User: The target is the helicase C-terminal domain of the human ATP-dependent RNA helicase DDX39A: GLQQYYVKLKDSEKNRKLFDLLDVLEFNQVIIFVKSVQRCMALAQLLVEQNFPAIAIHRGMAQEERLSRYQQFKDFQRRILVATNLFGRGMDIERVNIVFNYDMPEDSDTYLHRVARAGRFGTKGLAITFVSDENDAKILNDVQDRFEVNVAELPEEIDIST

The starting design is a 74-residue minibinder: QRFKYSDDQINFLFRVIDRLDEVDDSGSKARILREFLSPASDDFLREFLRIFGSIGSVYNSDKIQRELEFFRRR

This is the structural model for those sequences.
């Protein structure tokens, strides 16, 4: 099964919350989706400088570079992937333990595509989505209505053992 | 130390990045960059230049690089 949560917070609170969650969550691999190439590169560098094993992949990279970096992620050389939308350009993104929508996806189709990466055989997947403004909330409501799912608020005492 | 950047320093970086992404031309980006960095404290400027300098090649702009170099000397 897939567990889906949201966190309501200001955009300015996203980095602290992400770092706190990465410190307490157990995972082999995580994907963190961001909205722009520049945010992707900045977040990945911040994570690396704080000793998180992160690597960036974004649409501004040549295909050969994207595939090379993805291989490093697949081989567990880097266990955290920070990415813009990874899509249909010969990259088949394998399932991971946790998916973060650090930035809300642009629509419900993109949401589904991203969270479908959460969950490996024999384990529950975890998807955590940050909601920082009214447009984000609208998209989350569209997701819940369209796919007939409930996305609960992440509890403050994190229940990460499931 | 694990968190060598304050939340305010990181948020300043992301605000600048987002604002630069709102315009298309390098002259406007360079002007915006100057507007943000001129009043910035030494701490914010130092963090910004360290991280943004490493990712600034995405902008591929002589105008932006001249602004960065000007502020590196401040």
């Amino acid at each position: 099964g897939l567990q889906q949560y949201y966190v309501k917070l200001k955009d300015s609170e996203k980095n602290r919350k992400l770092f706190d969650l990465l410190d307490v969550l157990e995972f082999n691999q995580v994907i963190i989706f961001v909205k722009s190439v520049q945010r992707c590169m900045a977040l990945a560098q911040l994570l690396v400088e704080q000793n998180f094993p992160a690597i960036a992949i974004h649409r501004g990279m040549a295909q050969e570079e994207r595939l090379s970096r993805y291989q490093q992620f697949k081989d567990f050389q880097r266990r955290i992937l920070v990415a813009t939308n990874l899509f249909g350009r010969g990259m088949d993104i394998e399932r991971v333990n946790i998916v973060f929508n650090y930035d809300m996806p642009e629509d419900s189709d993109t949401y589904l595509h991203r969270v479908a990466r959460a969950g490996r055989f024999g384990t529950k997947g975890l998807a955590i989505t940050f909601v920082s403004d009214e447009n984000d909330a609208k998209i989350l409501n569209d997701v819940q209505d369209r796919f007939e799912v409930n996305v609960a608020e992440l509890p403050e005492e994190i229940d990460i053992s499931t | 130390q694990r968190f060598k950047y304050s939340d305010d320093q990181i948020n300043f970086l992301f605000r600048v990045i987002d604002r630069l992404d709102e315009v298309d031309d390098s002259g406007s980006k360079a002007r915006i960059l100057r507007e943000f960095l001129s009043p910035a404290s030494d701490d914010f400027l130092r963090e910004f230049l360290r991280i943004f300098g490493s990712i600034g090649s995405v902008y591929n702009s002589d105008k932006i690089q001249r602004e960065l170099e000007f502020f590196r000397r401040r």

How does it sit on the target?

Model: Binder helix 1 sets Phe14 among target Arg39, Ala42, Leu43, Leu46 and Tyr102, while its Asp7 and Asp18 form salt bridges with target Arg16 and Arg39. Helix 3 lies along target Gln38, Met41, Ala42 and Leu46, and the N-terminal loop reaches target Phe19, Glu49 and Gln50. All structures and outcomes here are computed, not measured.

User: What does Ile17→Asn do?

Model: Predicted binding is far weaker. Ile17 rests against target Gln38, and a polar amide may replace that nonpolar contact poorly, but no reliable pose emerges to confirm this.

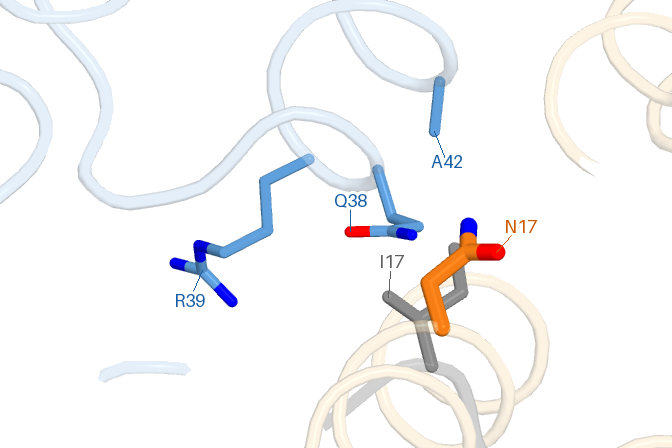
Ile17→Asn, with the old side chain gray, the new one orange, and target Gln38, Arg39 and Ala42 blue. Only one of the repeated predictions is pictured each time, with dashes for its possible hydrogen bonds; the text follows the consensus of the predictions, so the two can differ.

User: And Asn11→Arg?

Model: It comes out far behind in the prediction. Asn11 hydrogen-bonds to the backbone of target Ser12. Arginine is plausibly too long for that, though its placement is uncertain.

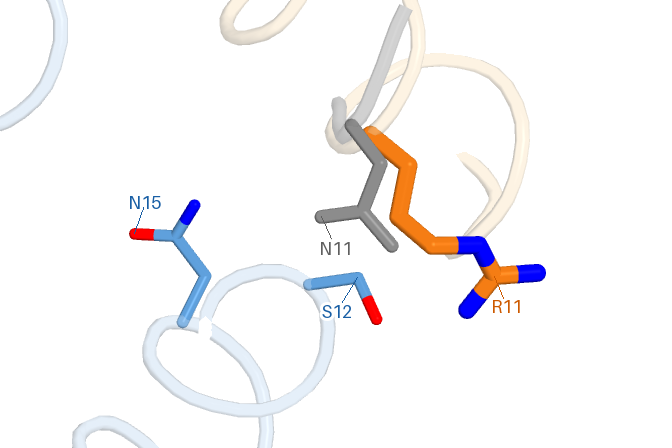
Asn11→Arg beside target Ser12 and Asn15.

User: What about Lys4→Asn + Phe14→Tyr + Asp21→Gln?

Model: The combination is predicted to be strongly deleterious. It alters residues touching target Glu49, the Leu43 patch and Gln38, respectively. The pose is unreliable, and no single replacement can be blamed.

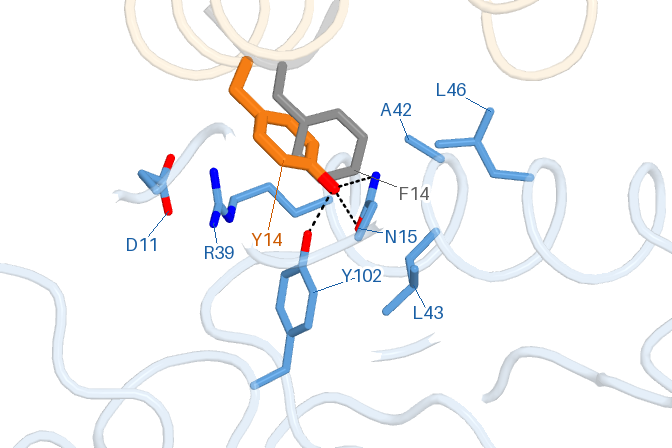
Phe14→Tyr among target Arg39, Leu43 and Tyr102.

User: How does Phe14→Trp fare?

Model: Predicted binding is weaker. Tryptophan gains a hydrogen bond to target Tyr102 but loses target Leu43 and Leu46, suggesting that the smaller ring fits this hydrophobic patch better.

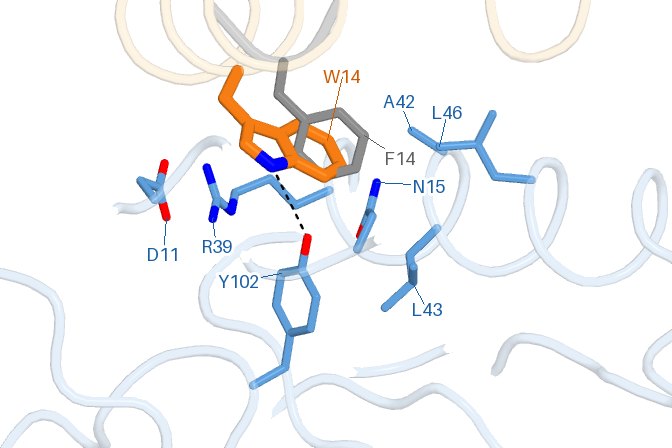
Phe14→Trp among target Leu43, Leu46 and Tyr102.

User: And Leu13→Met + Ser54→Gln + Ile55→Leu?

Model: This variant falls behind in the prediction. Met13 and Gln54 hardly engage the target, and Leu55 keeps target Met41 but loses Ala42. Binder Tyr5 also releases target Glu49. The individual effects cannot be separated.

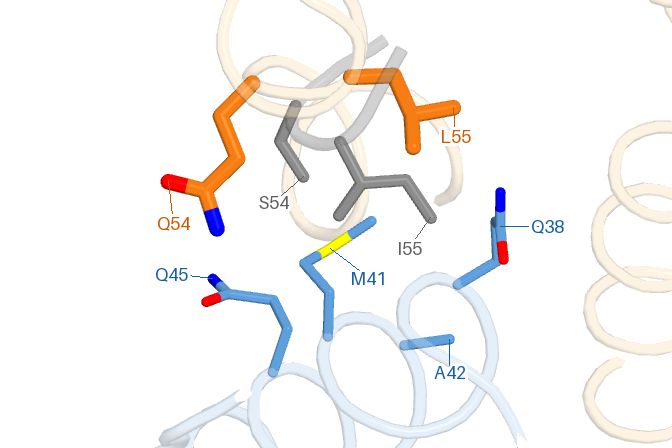
Ile55→Leu + Ser54→Gln near target Met41, Ala42 and Gln45.

User: What about Arg2→Lys + Phe3→Arg + Asp24→Glu?

Model: It is predicted to be roughly neutral, so the starting design remains the incumbent. Position 2 loses its salt bridge to target Asp23, while Arg3 takes over from binder Arg50 in pairing with target Glu49. Gains and losses may cancel. Position 24 makes no lasting contact either way.

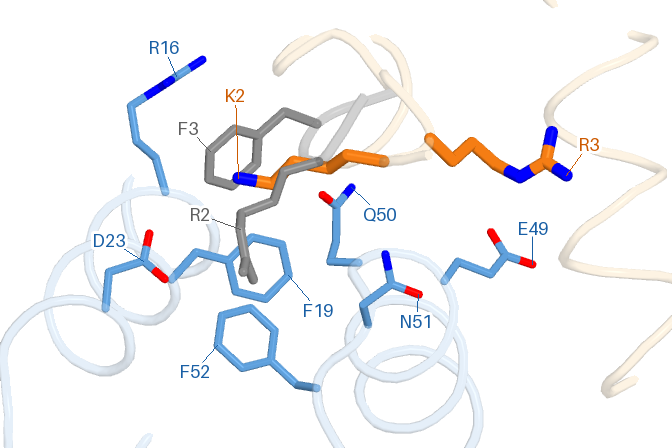
Arg2→Lys + Phe3→Arg near target Asp23, Glu49 and Gln50.

User: And Asp18→Trp + Asp21→Leu + Tyr59→Asp?

Model: Predicted binding is much weaker. Tryptophan cannot keep the salt bridge to target Arg39, and the other replacements alter residues lying against target Gln38. Without a dependable pose, the cause stays open.

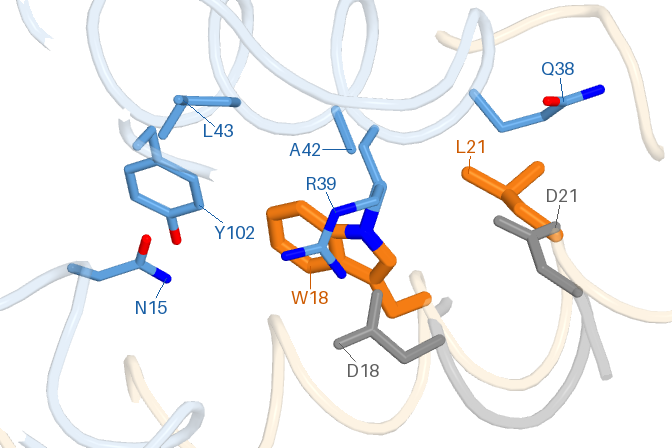
Asp18→Trp + Asp21→Leu near target Gln38 and Arg39, with the old binder laid onto the new pose.

User: What does Ile55→His do?

Model: It is predicted to be deleterious. Histidine keeps contact with target Met41 and Ala42 and adds hydrogen bonds to their backbone, but binder Phe14 loses target Leu46. The polar bonds apparently fail to repay the disturbed packing.

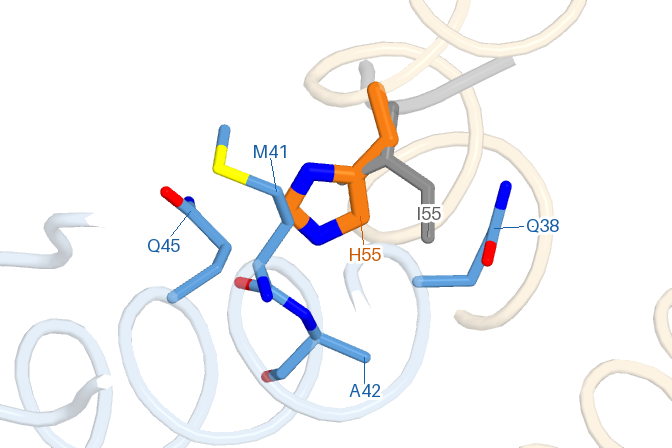
Ile55→His beside target Met41, Ala42 and Gln45.

User: And Ile10→Val?

Model: Predicted binding is slightly stronger, making this the incumbent. Valine, one carbon smaller, touches the same target Asn15 and Leu46, so the contacts do not explain the gain.

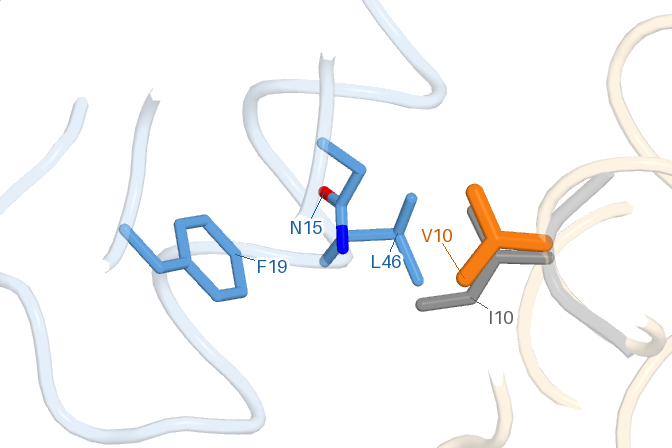
Ile10→Val near target Asn15, Phe19 and Leu46.

User: How about Phe3→Arg + Tyr5→Phe + Asp21→Asn?

Model: It comes out ahead in the prediction, and all three carry forward. Where Phe3 only grazes the target in the Val10 design, Arg3 makes a backbone hydrogen bond to target Gln50. Phe5 keeps target Leu46 and Glu49, and position 21 switches its hydrogen bond from target Ser36 to Gln38. This variant alone cannot assign the credit.

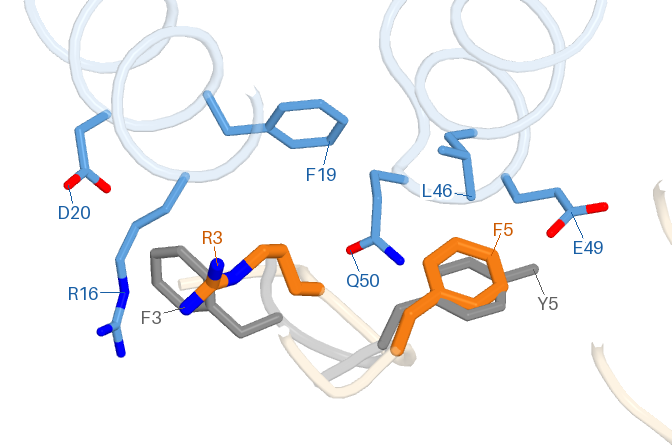
Tyr5→Phe + Phe3→Arg near target Leu46, Glu49 and Gln50.

User: What happens with the reversal Asn21→Asp?

Model: Predicted binding weakens, so Asn21 stays. Aspartate bonds to target Ser36 instead of Gln38, and the binder's loop contacts rearrange. The neutral amide may suit this spot because it can both donate and accept hydrogen bonds.

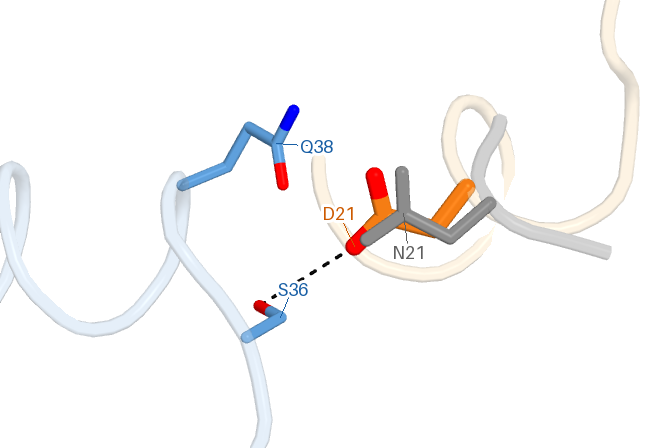
Asn21→Asp beside target Ser36 and Gln38.

User: And Ile51→Gln?

Model: This replacement is predicted to be beneficial and joins the incumbent. Packing against target Gln45 and Leu46 gives way to a backbone hydrogen bond to Gln45. Binder Arg3 gains a salt bridge to target Asp23 and Phe5 engages target Arg16, although helix 1 loses some packing. The benefit may be partly indirect.

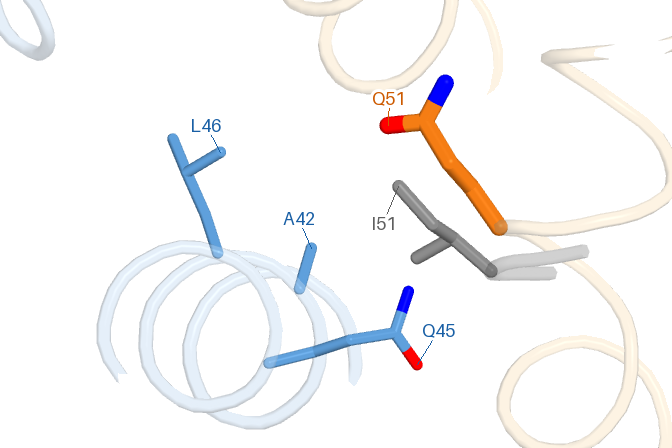
Ile51→Gln near target Ala42, Gln45 and Leu46.

User: What about Asp7→Tyr + Leu13→Phe + Asn21→Tyr?

Model: The prediction puts it far behind. Bulky rings replace the side chains that pair with target Arg16 and hydrogen-bond to target Gln38. Either loss could matter, as could Phe13, but no trustworthy pose results.

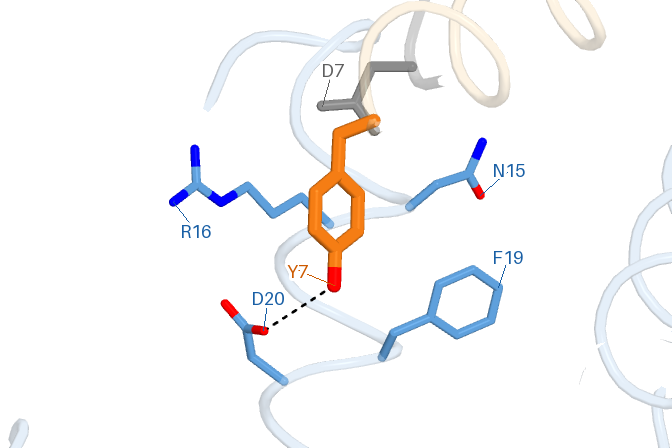
Asp7→Tyr near target Arg16 and Phe19.

User: And Val58→Ser?

Model: It edges slightly ahead in the prediction and becomes the incumbent. Serine preserves the contact with target Met41 and adds a hydrogen bond to target Gln38, a plausible source of the gain.

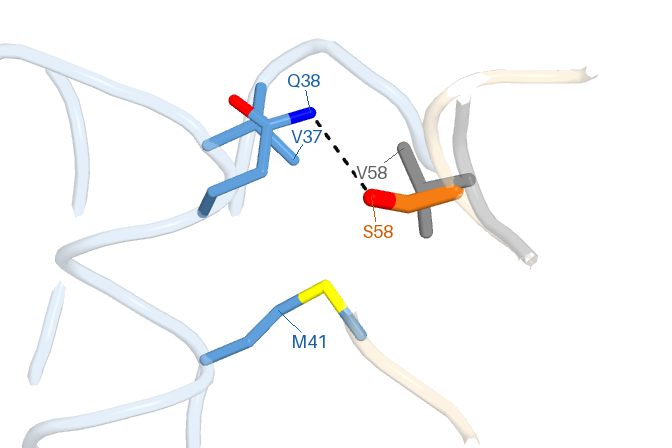
Val58→Ser beside target Gln38 and Met41.

User: What does Phe5→Gln do?

Model: Predicted binding is about unchanged, and Phe5 stays. Glutamine gives up target Asn15, Arg16 and Phe19 but hydrogen-bonds to target Glu49 and the Leu46 backbone. Polar contacts seem to compensate for the lost ring.

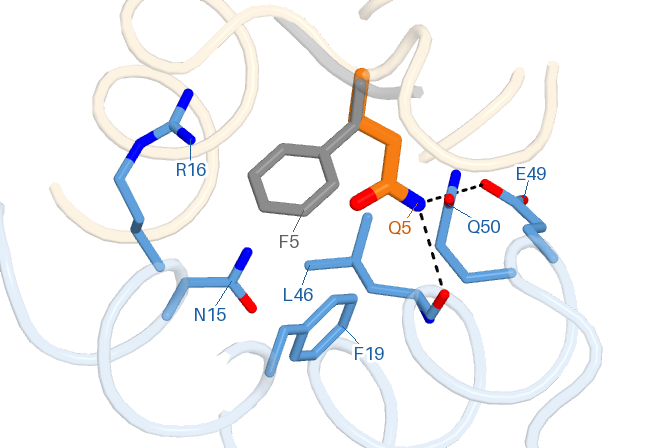
Phe5→Gln among target Phe19, Leu46 and Glu49.

User: And Ile55→Tyr?

Model: It is predicted to be strongly deleterious. Tyrosine trades target Gln38 for a hydrogen bond to target Gln45, while binder Gln51 loses its own bond there and Ser58 leaves target Met41. The large ring probably crowds its neighbours.

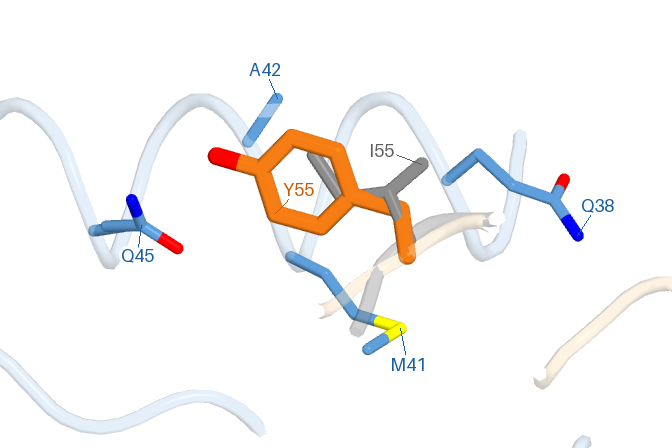
Ile55→Tyr near target Gln38, Met41 and Gln45.

User: How does Asn21→Thr fare?

Model: Predicted binding is far weaker. In the incumbent, Asn21 hydrogen-bonds to target Ser36 and Gln38, whereas threonine merely brushes Gln38. Its short, branched side chain probably cannot span them.

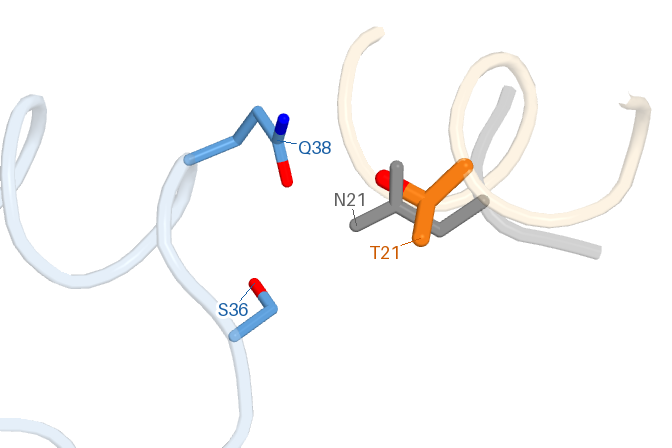
Asn21→Thr beside target Ser36 and Gln38.

User: Which design is best overall?

Model: The one carrying Phe3→Arg + Tyr5→Phe + Ile10→Val + Asp21→Asn + Ile51→Gln + Val58→Ser comes out far ahead of the start in the prediction, with a confidently modelled interface: QRRKFSDDQVNFLFRVIDRLNEVDDSGSKARILREFLSPASDDFLREFLRQFGSIGSSYNSDKIQRELEFFRRR

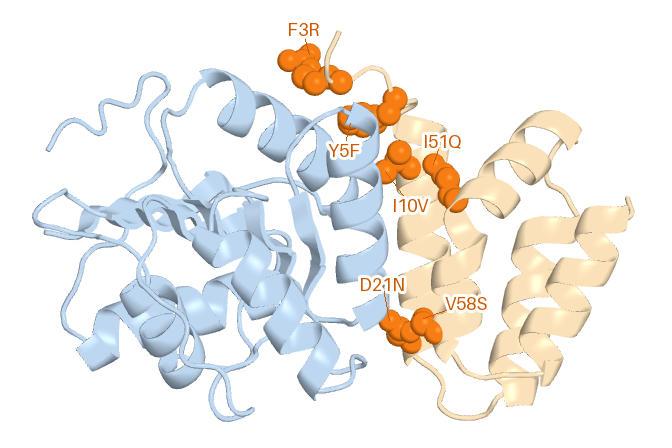
The final complex, with the target pale blue, the binder pale orange and side chains that differ from the start as orange spheres.

User: What does this target want from a binder?

Model: On helix 1, the predictions favor Phe14 against the patch around target Ala42 and Leu43, flanked by aliphatic Val10 and Ile17. They favor short amides too: Asn11 for the target Ser12 backbone, and Asn21 for target Ser36 and Gln38. Binder Asp7 and Asp18 pair with target arginines, though neither is varied alone.

On helix 3, they favor Ile55 against target Met41 and Ala42, with polar Gln51 and Ser58 nearby. The loop is more tolerant, accepting phenylalanine or glutamine at position 5.

They disfavor arginine at binder position 11, tryptophan at 14, asparagine at 17, aspartate or threonine at 21, and polar rings at 55. At 14 and 55, an added hydrogen bond does not appear to make up for disturbed packing.